# Mutating a nanobody against the addiction module toxin RelE

The target is the addiction module toxin RelE from an unclassified Acidobacteriota bacterium.

Target sequence: MIIITEERLIEYTKQHPDAASSLLRWGALVRAAKWRNVADTRRTFSHADPVGQCTIFNIKGNDYRLITGIDYGLQTVSLKHFLTHSEYNRGGWKKNC

Starting nanobody, numbered sequentially along the chain: QVQLQESGGGLVEAGGSLRLSCLGSGLTVTFLRRGWFRQAPGKEREFVASIALDGISTNYADSVKGRFTISRDNAKNTVYLQMSSLKPEDTAVYYCAGVSRRYGVVWGQGTQVTVSS

All structures and binding outcomes here are computed predictions, not measurements.

## Trial 1: L32R and S50D

Q: The binder's Leu32 (CDR1) packs against target Ile2, and its Ser50 (CDR2) hydrogen-bonds to the backbone of target Gly73. How does L32R with S50D compare with the starting design?

A: It falls far short in predicted binding, with no reliable pose. Both positions gain a charge, which may be costly to bury.

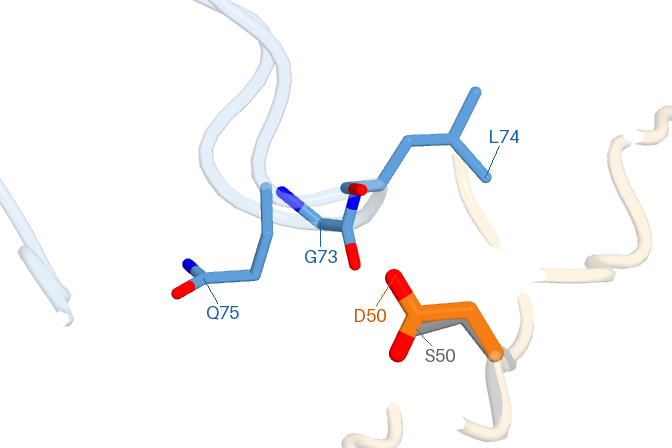
S50D on the earlier pose near target Gly73, Leu74 and Gln75, with the old side chain gray, the new one orange and target residues blue. Here and below, any dashes link polar atoms that lie close in one sampled model; only those that persist from model to model count as bonds in the text.

## Trial 2: R101K and R102K

Q: In CDR3, Arg101 grazes target Thr5 and Glu6, while Arg102 has no steady contact. What happens with R101K and R102K?

A: Binding probably stays level, and the starting design remains the running best. Lys101 brushes only Thr5, and Lys102 stays free. These peripheral swaps preserve charge, which likely explains the tolerance.

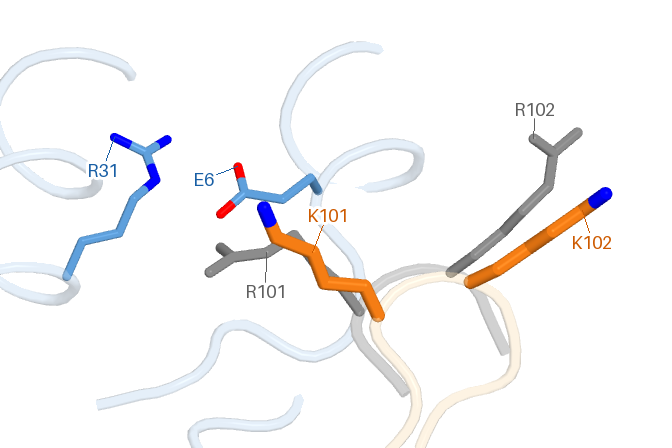
R101K and R102K with target Glu6 and Arg31.

## Trial 3: L32F and R33S

Q: In CDR1, Leu32 meets target Ile2, and Arg33 lies against target Leu74 and Gln75. True or false: L32F with R33S strengthens binding.

A: False; predicted binding is much weaker, and placement becomes uncertain. Serine lacks arginine's long packing surface, and phenylalanine may fit differently.

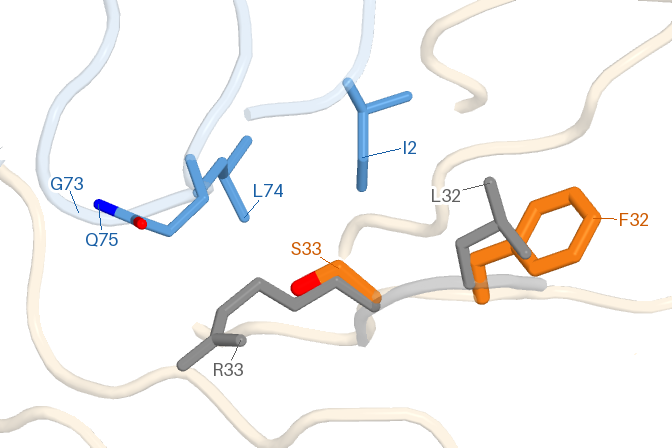
L32F and R33S on the earlier pose, near target Ile2, Leu74 and Gln75.

## Trial 4: A97E and S100G

Q: In CDR3, Ala97 brushes target Leu74, and Ser100 brushes target Ile4. How does A97E with S100G compare?

A: It is predicted to bind far worse, without a dependable pose. Glutamate puts charge beside a hydrophobic residue, and glycine may loosen the loop.

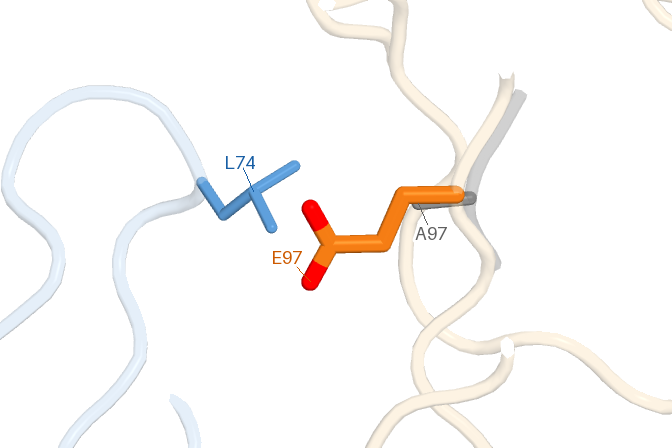
A97E with target Leu74.

## Trial 5: R33T and R101I

Q: Arg33 rests on target Leu74 and Gln75, while Arg101 skims target Thr5 and Glu6. What do R33T and R101I do?

A: Binding probably deteriorates sharply, and no clear pose emerges. Losing Arg33 is the likelier cause, since it made the firmer contacts.

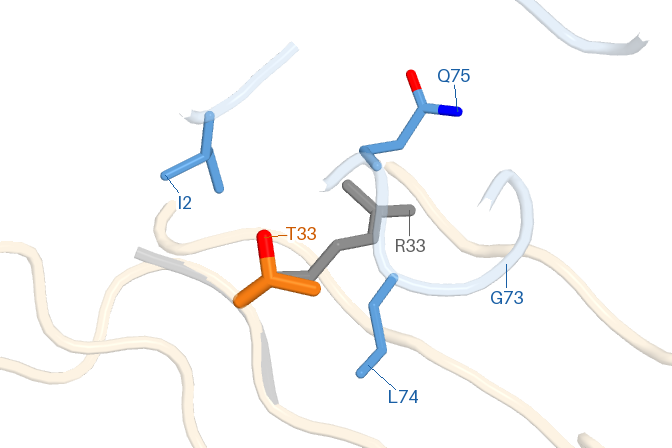
R33T on the earlier pose, near target Leu74 and Gln75.

## Trial 6: V99I and S100R

Q: In CDR3, Val99 packs against target Ile2, Leu74 and Thr76, and Ser100 grazes target Ile4. True or false: V99I with S100R strengthens binding.

A: False; modelled binding gets much weaker. Ile99 keeps Leu74 and Thr76 but loses Ile2, and Arg100 finds no steady partner. The extra bulk may shift the loop.

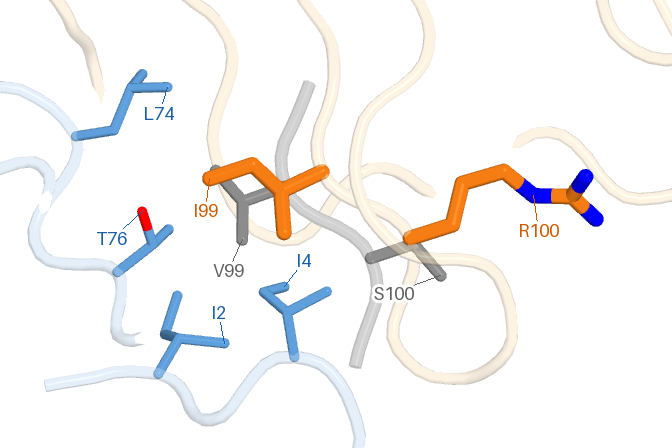
V99I and S100R with target Ile2, Ile4, Leu74 and Thr76.

## Trial 7: R33T and V99L

Q: Arg33 and Val99 both touch target Leu74, among other residues. How does R33T with V99L compare?

A: It falls far short in predicted affinity, with no settled pose. Shortening one side chain and enlarging another plausibly spoils the fit around Leu74.

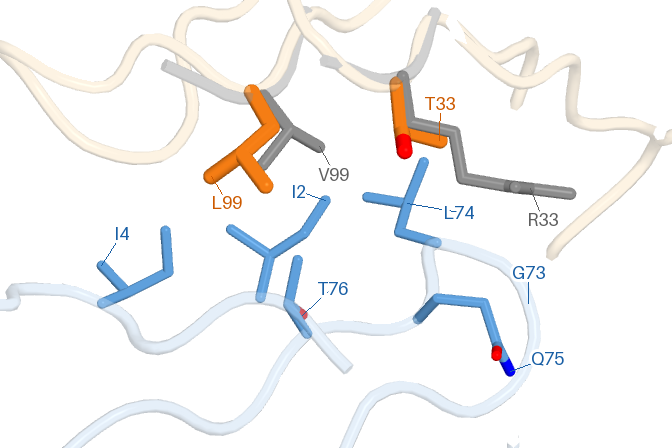
R33T and V99L on the earlier pose, near target Ile2, Leu74, Gln75 and Thr76.

## Trial 8: N59D, A97D and R101S

Q: Asn59 (CDR2) hydrogen-bonds to the backbone of target Gly73, while Ala97 and Arg101 graze target Leu74 and Thr5/Glu6, respectively. What happens with N59D, A97D and R101S?

A: Binding probably drops steeply, and the pose is unreliable. Aspartate's side chain cannot donate hydrogen bonds as asparagine's can, and Asp97 would bring charge near Leu74.

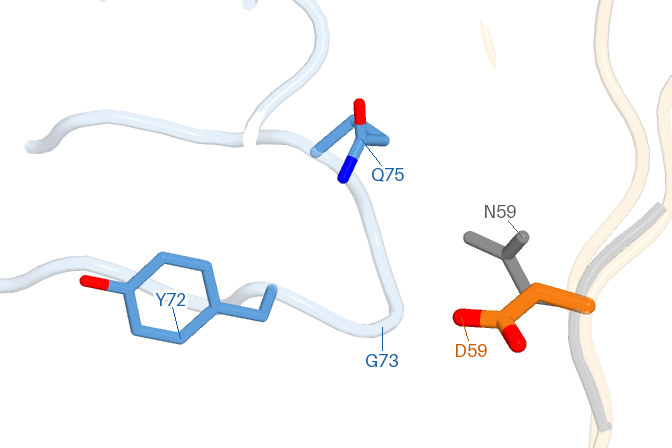
N59D on the earlier pose, near target Tyr72, Gly73 and Gln75.

## Trial 9: L32P and R33W

Q: Leu32 covers target Ile2, and Arg33 contacts target Leu74 and Gln75. True or false: L32P with R33W strengthens binding.

A: False; expected binding is far weaker, with no trustworthy placement. Proline may distort CDR1, and rigid tryptophan may not follow arginine's flexible path.

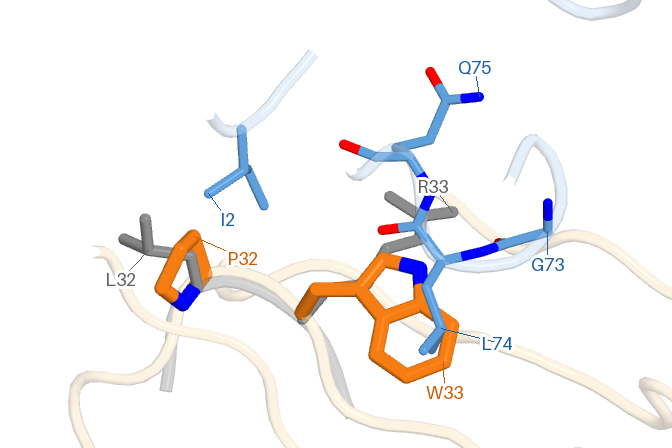
L32P and R33W on the earlier pose, near target Ile2, Leu74 and Gln75.

## Trial 10: L32V and V105I

Q: Leu32 sits against target Ile2, and Val105 (CDR3) against target Leu74. How does L32V with V105I compare?

A: It outperforms the running best in predicted binding, and both mutations carry forward. Val32 retains Ile2, while Ile105 holds Leu74 and adds target Thr76. Isoleucine's extra carbon plausibly extends the packing, though neither mutation is tested alone.

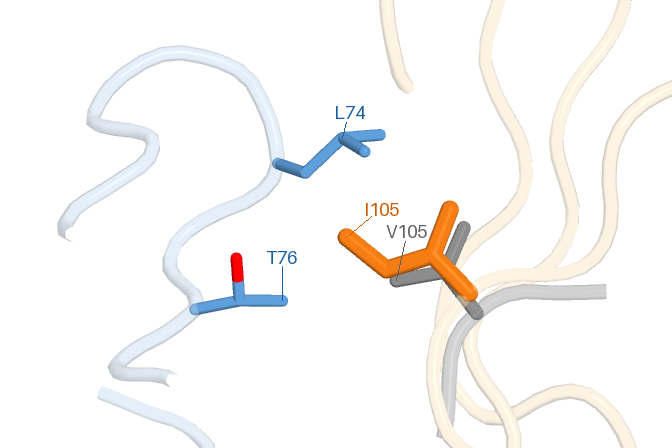
V105I with target Leu74 and Thr76.

## Trial 11: V32W and R101S

Q: Val32 packs against target Ile2, and Arg101 now brushes target Ile2 and Thr5. What do V32W and R101S do?

A: Binding probably deteriorates, so the running best stands. Trp32 still meets Ile2, but Ser101 has no steady contact. The large ring may fit less well, or arginine's light contacts may matter.

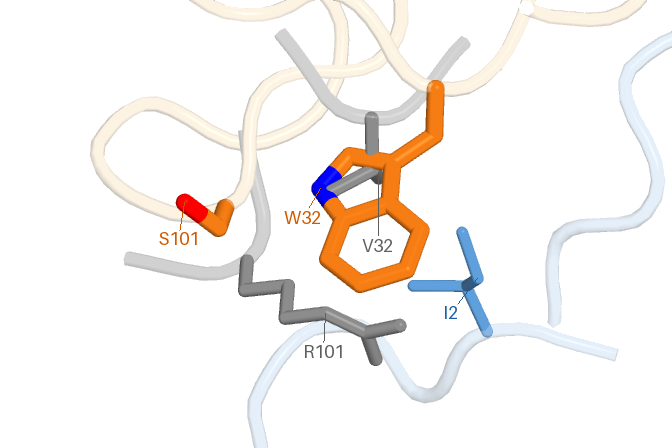
V32W and R101S with target Ile2.

## Trial 12: D54S, S57T and N59L

Q: In CDR2, Asp54 and Ser57 lack steady contacts, while Asn59 hydrogen-bonds to target Gly73. True or false: D54S, S57T and N59L together strengthen binding.

A: True, predicted binding improves, and all three join the running best. Ser54 and Thr57 stay clear of the target. Leu59 trades the hydrogen bond for packing against target Arg36 and Gln75. Those polar residues have nonpolar stems that suit leucine, a plausible but unisolated source of the gain.

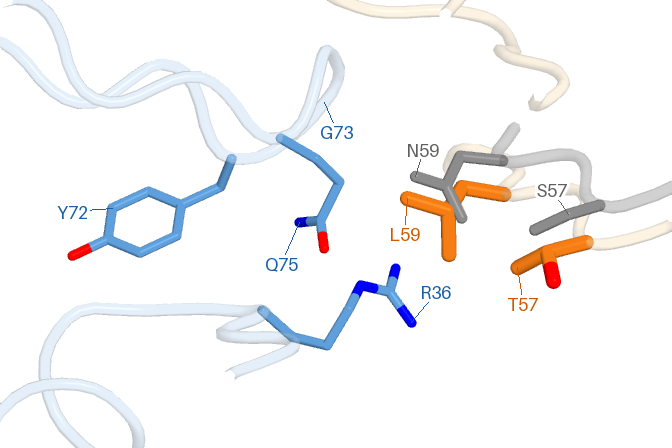
N59L and S57T with target Arg36, Gly73 and Gln75.

## Trial 13: R33E, L59N and V99F

Q: Arg33 and Val99 share target Leu74, and Leu59 leans on target Arg36 and Gln75. How does the R33E, L59N, V99F variant compare?

A: Its modelled binding falls far short, without a credible pose. A reversed charge, lost leucine packing and a bulky ring could each contribute.

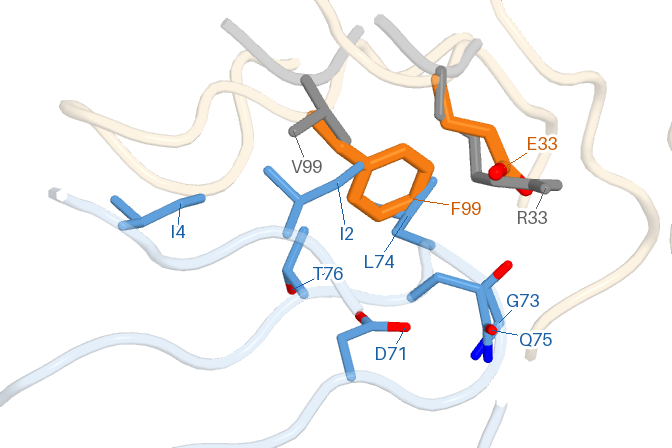
R33E and V99F on the earlier pose, near target Ile2, Asp71, Leu74 and Gln75.

## Trial 14: R34M and Y103L

Q: Neither Arg34 (CDR1) nor Tyr103 (CDR3) steadily touches the target. What happens with R34M and Y103L?

A: Binding probably improves, and both enter the running best. Met34 just grazes target Leu74, and Leu103 makes no steady contact. These contacts do little to explain the gain.

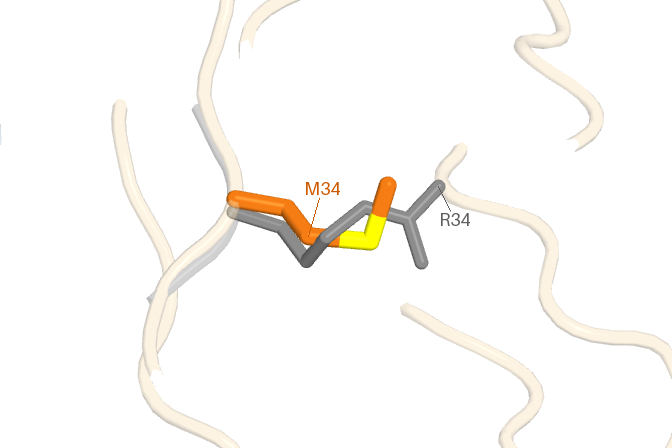
R34M, with no target residue close enough to draw.

## Trial 15: S50T and G104S

Q: Ser50 hydrogen-bonds to the backbone of target Gly73, and Gly104 (CDR3) skims target Ile4. True or false: S50T with G104S strengthens binding.

A: False; predicted binding is much weaker, and the pose is uncertain. Threonine keeps the hydroxyl, but its methyl may crowd the target loop. CDR3 may also need glycine's backbone freedom.

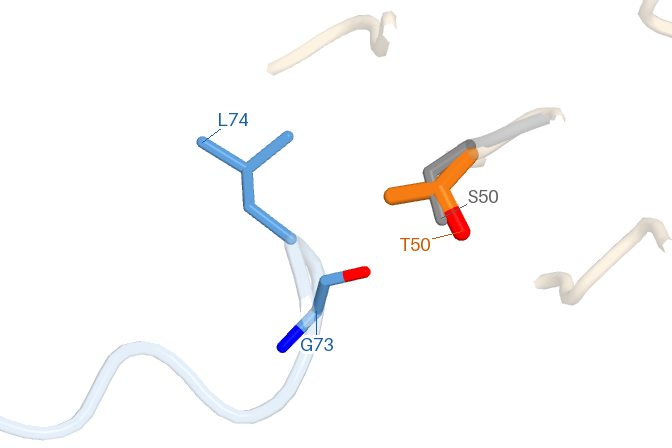
S50T on the earlier pose, near target Gly73 and Leu74.

## Trial 16: L59R, R102G and G104N

Q: Leu59 packs against target Arg36 and Gln75, while Arg102 and Gly104 brush target Thr5 and Ile4, respectively. How does the L59R, R102G, G104N variant compare?

A: It is expected to bind far worse, with no clear placement. Arg59 could repel target Arg36, and moving the glycine may reshape CDR3.

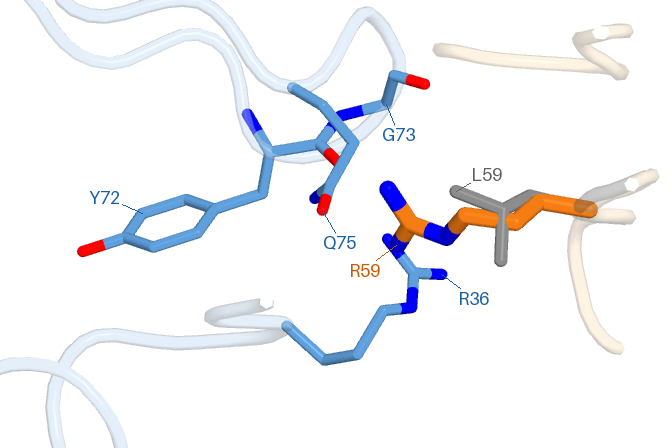
L59R on the earlier pose, near target Arg36 and Gln75.

## Trial 17: A52P, T57I and V99L

Q: Ala52 and Thr57 (CDR2) lack steady contacts, while Val99 touches target Ile2, Leu74 and Thr76. What do A52P, T57I and V99L do?

A: Binding probably deteriorates greatly, leaving no dependable pose. Leucine may overfill valine's space, though proline could also disturb CDR2.

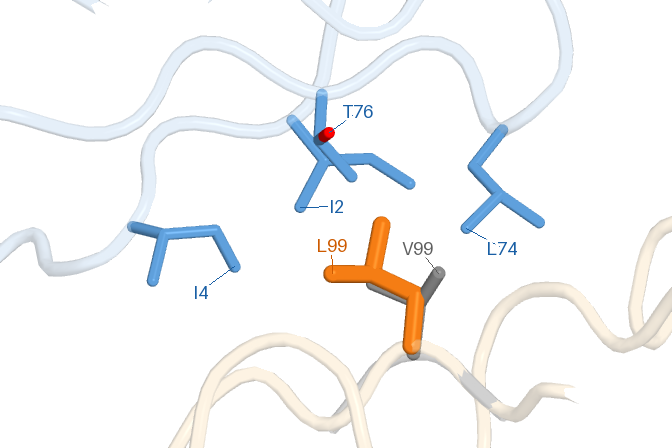
V99L on the earlier pose, near target Ile2, Leu74 and Thr76.

## Trial 18: R33S, G35A and A97I

Q: Arg33 contacts target Leu74 and Gln75. Gly35 (CDR1) grazes that leucine, and Ala97 now packs against it. True or false: R33S, G35A and A97I together strengthen binding.

A: False; computed binding is far weaker, with no reliable placement. Serine likely sacrifices packing, while the two larger residues may crowd Leu74.

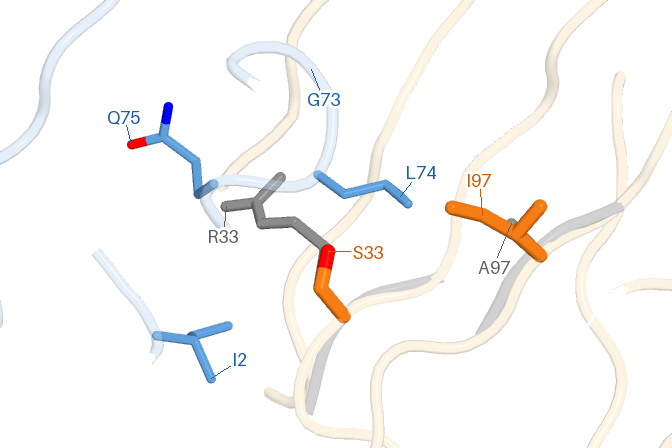
R33S and A97I on the earlier pose, near target Leu74 and Gln75.

## Trial 19: L59N and I105L

Q: Leu59 rests on target Arg36 and Gln75, and Ile105 on target Leu74 and Thr76. How does L59N with I105L compare?

A: It falls far short in predicted binding and is dropped. Asn59 regains the hydrogen bond to target Gly73 but gives up leucine's packing. Leu105 only brushes target Ile4 and Leu74, and the binder's Ala97 stops packing against Leu74. Leucine's different branching may loosen this cluster.

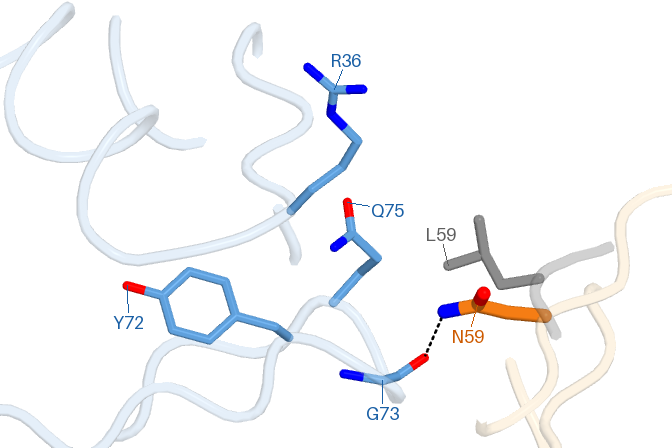
L59N with target Arg36, Gly73 and Gln75.

## What this target wants from a binder

The best design comes from trial 14 and carries L32V, R34M, D54S, S57T, N59L, Y103L and V105I. It is predicted to bind far better than the start, with a confidently modelled interface.

Final sequence: QVQLQESGGGLVEAGGSLRLSCLGSGLTVTFVRMGWFRQAPGKEREFVASIALSGITTLYADSVKGRFTISRDNAKNTVYLQMSSLKPEDTAVYYCAGVSRRLGIVWGQGTQVTVSS

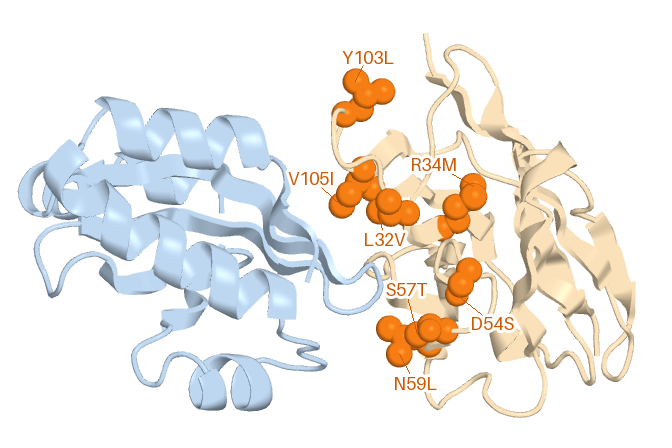
The final complex, with the target pale blue, the binder pale orange and mutated side chains as orange spheres.

The predictions favor a close, largely nonpolar fit around the target's loop residue Leu74, formed by the binder's Arg33, Ala97, Val99, Ile105 and framework Phe37, which also meets target Asp71. Branched aliphatic side chains suit the neighboring target strands: Val32 and Val99 cover Ile2, while Val99 and Ile105 reach Thr76.

At target Gly73, the models favor the binder's small Ser50 for a backbone hydrogen bond and framework Phe47 for packing. Against target Arg36 and Gln75, they favor a nonpolar Leu59.

Every variant that replaces the binder's Arg33, Ser50, Ala97 or Gly104, enlarges Val99, or puts a charge at 59 has much weaker predicted binding. Mutations always come in groups, so individual blame remains an inference. Still, the predictions favor keeping long Arg33 and flexible Gly104, and avoiding new charges or large side chains around target Leu74.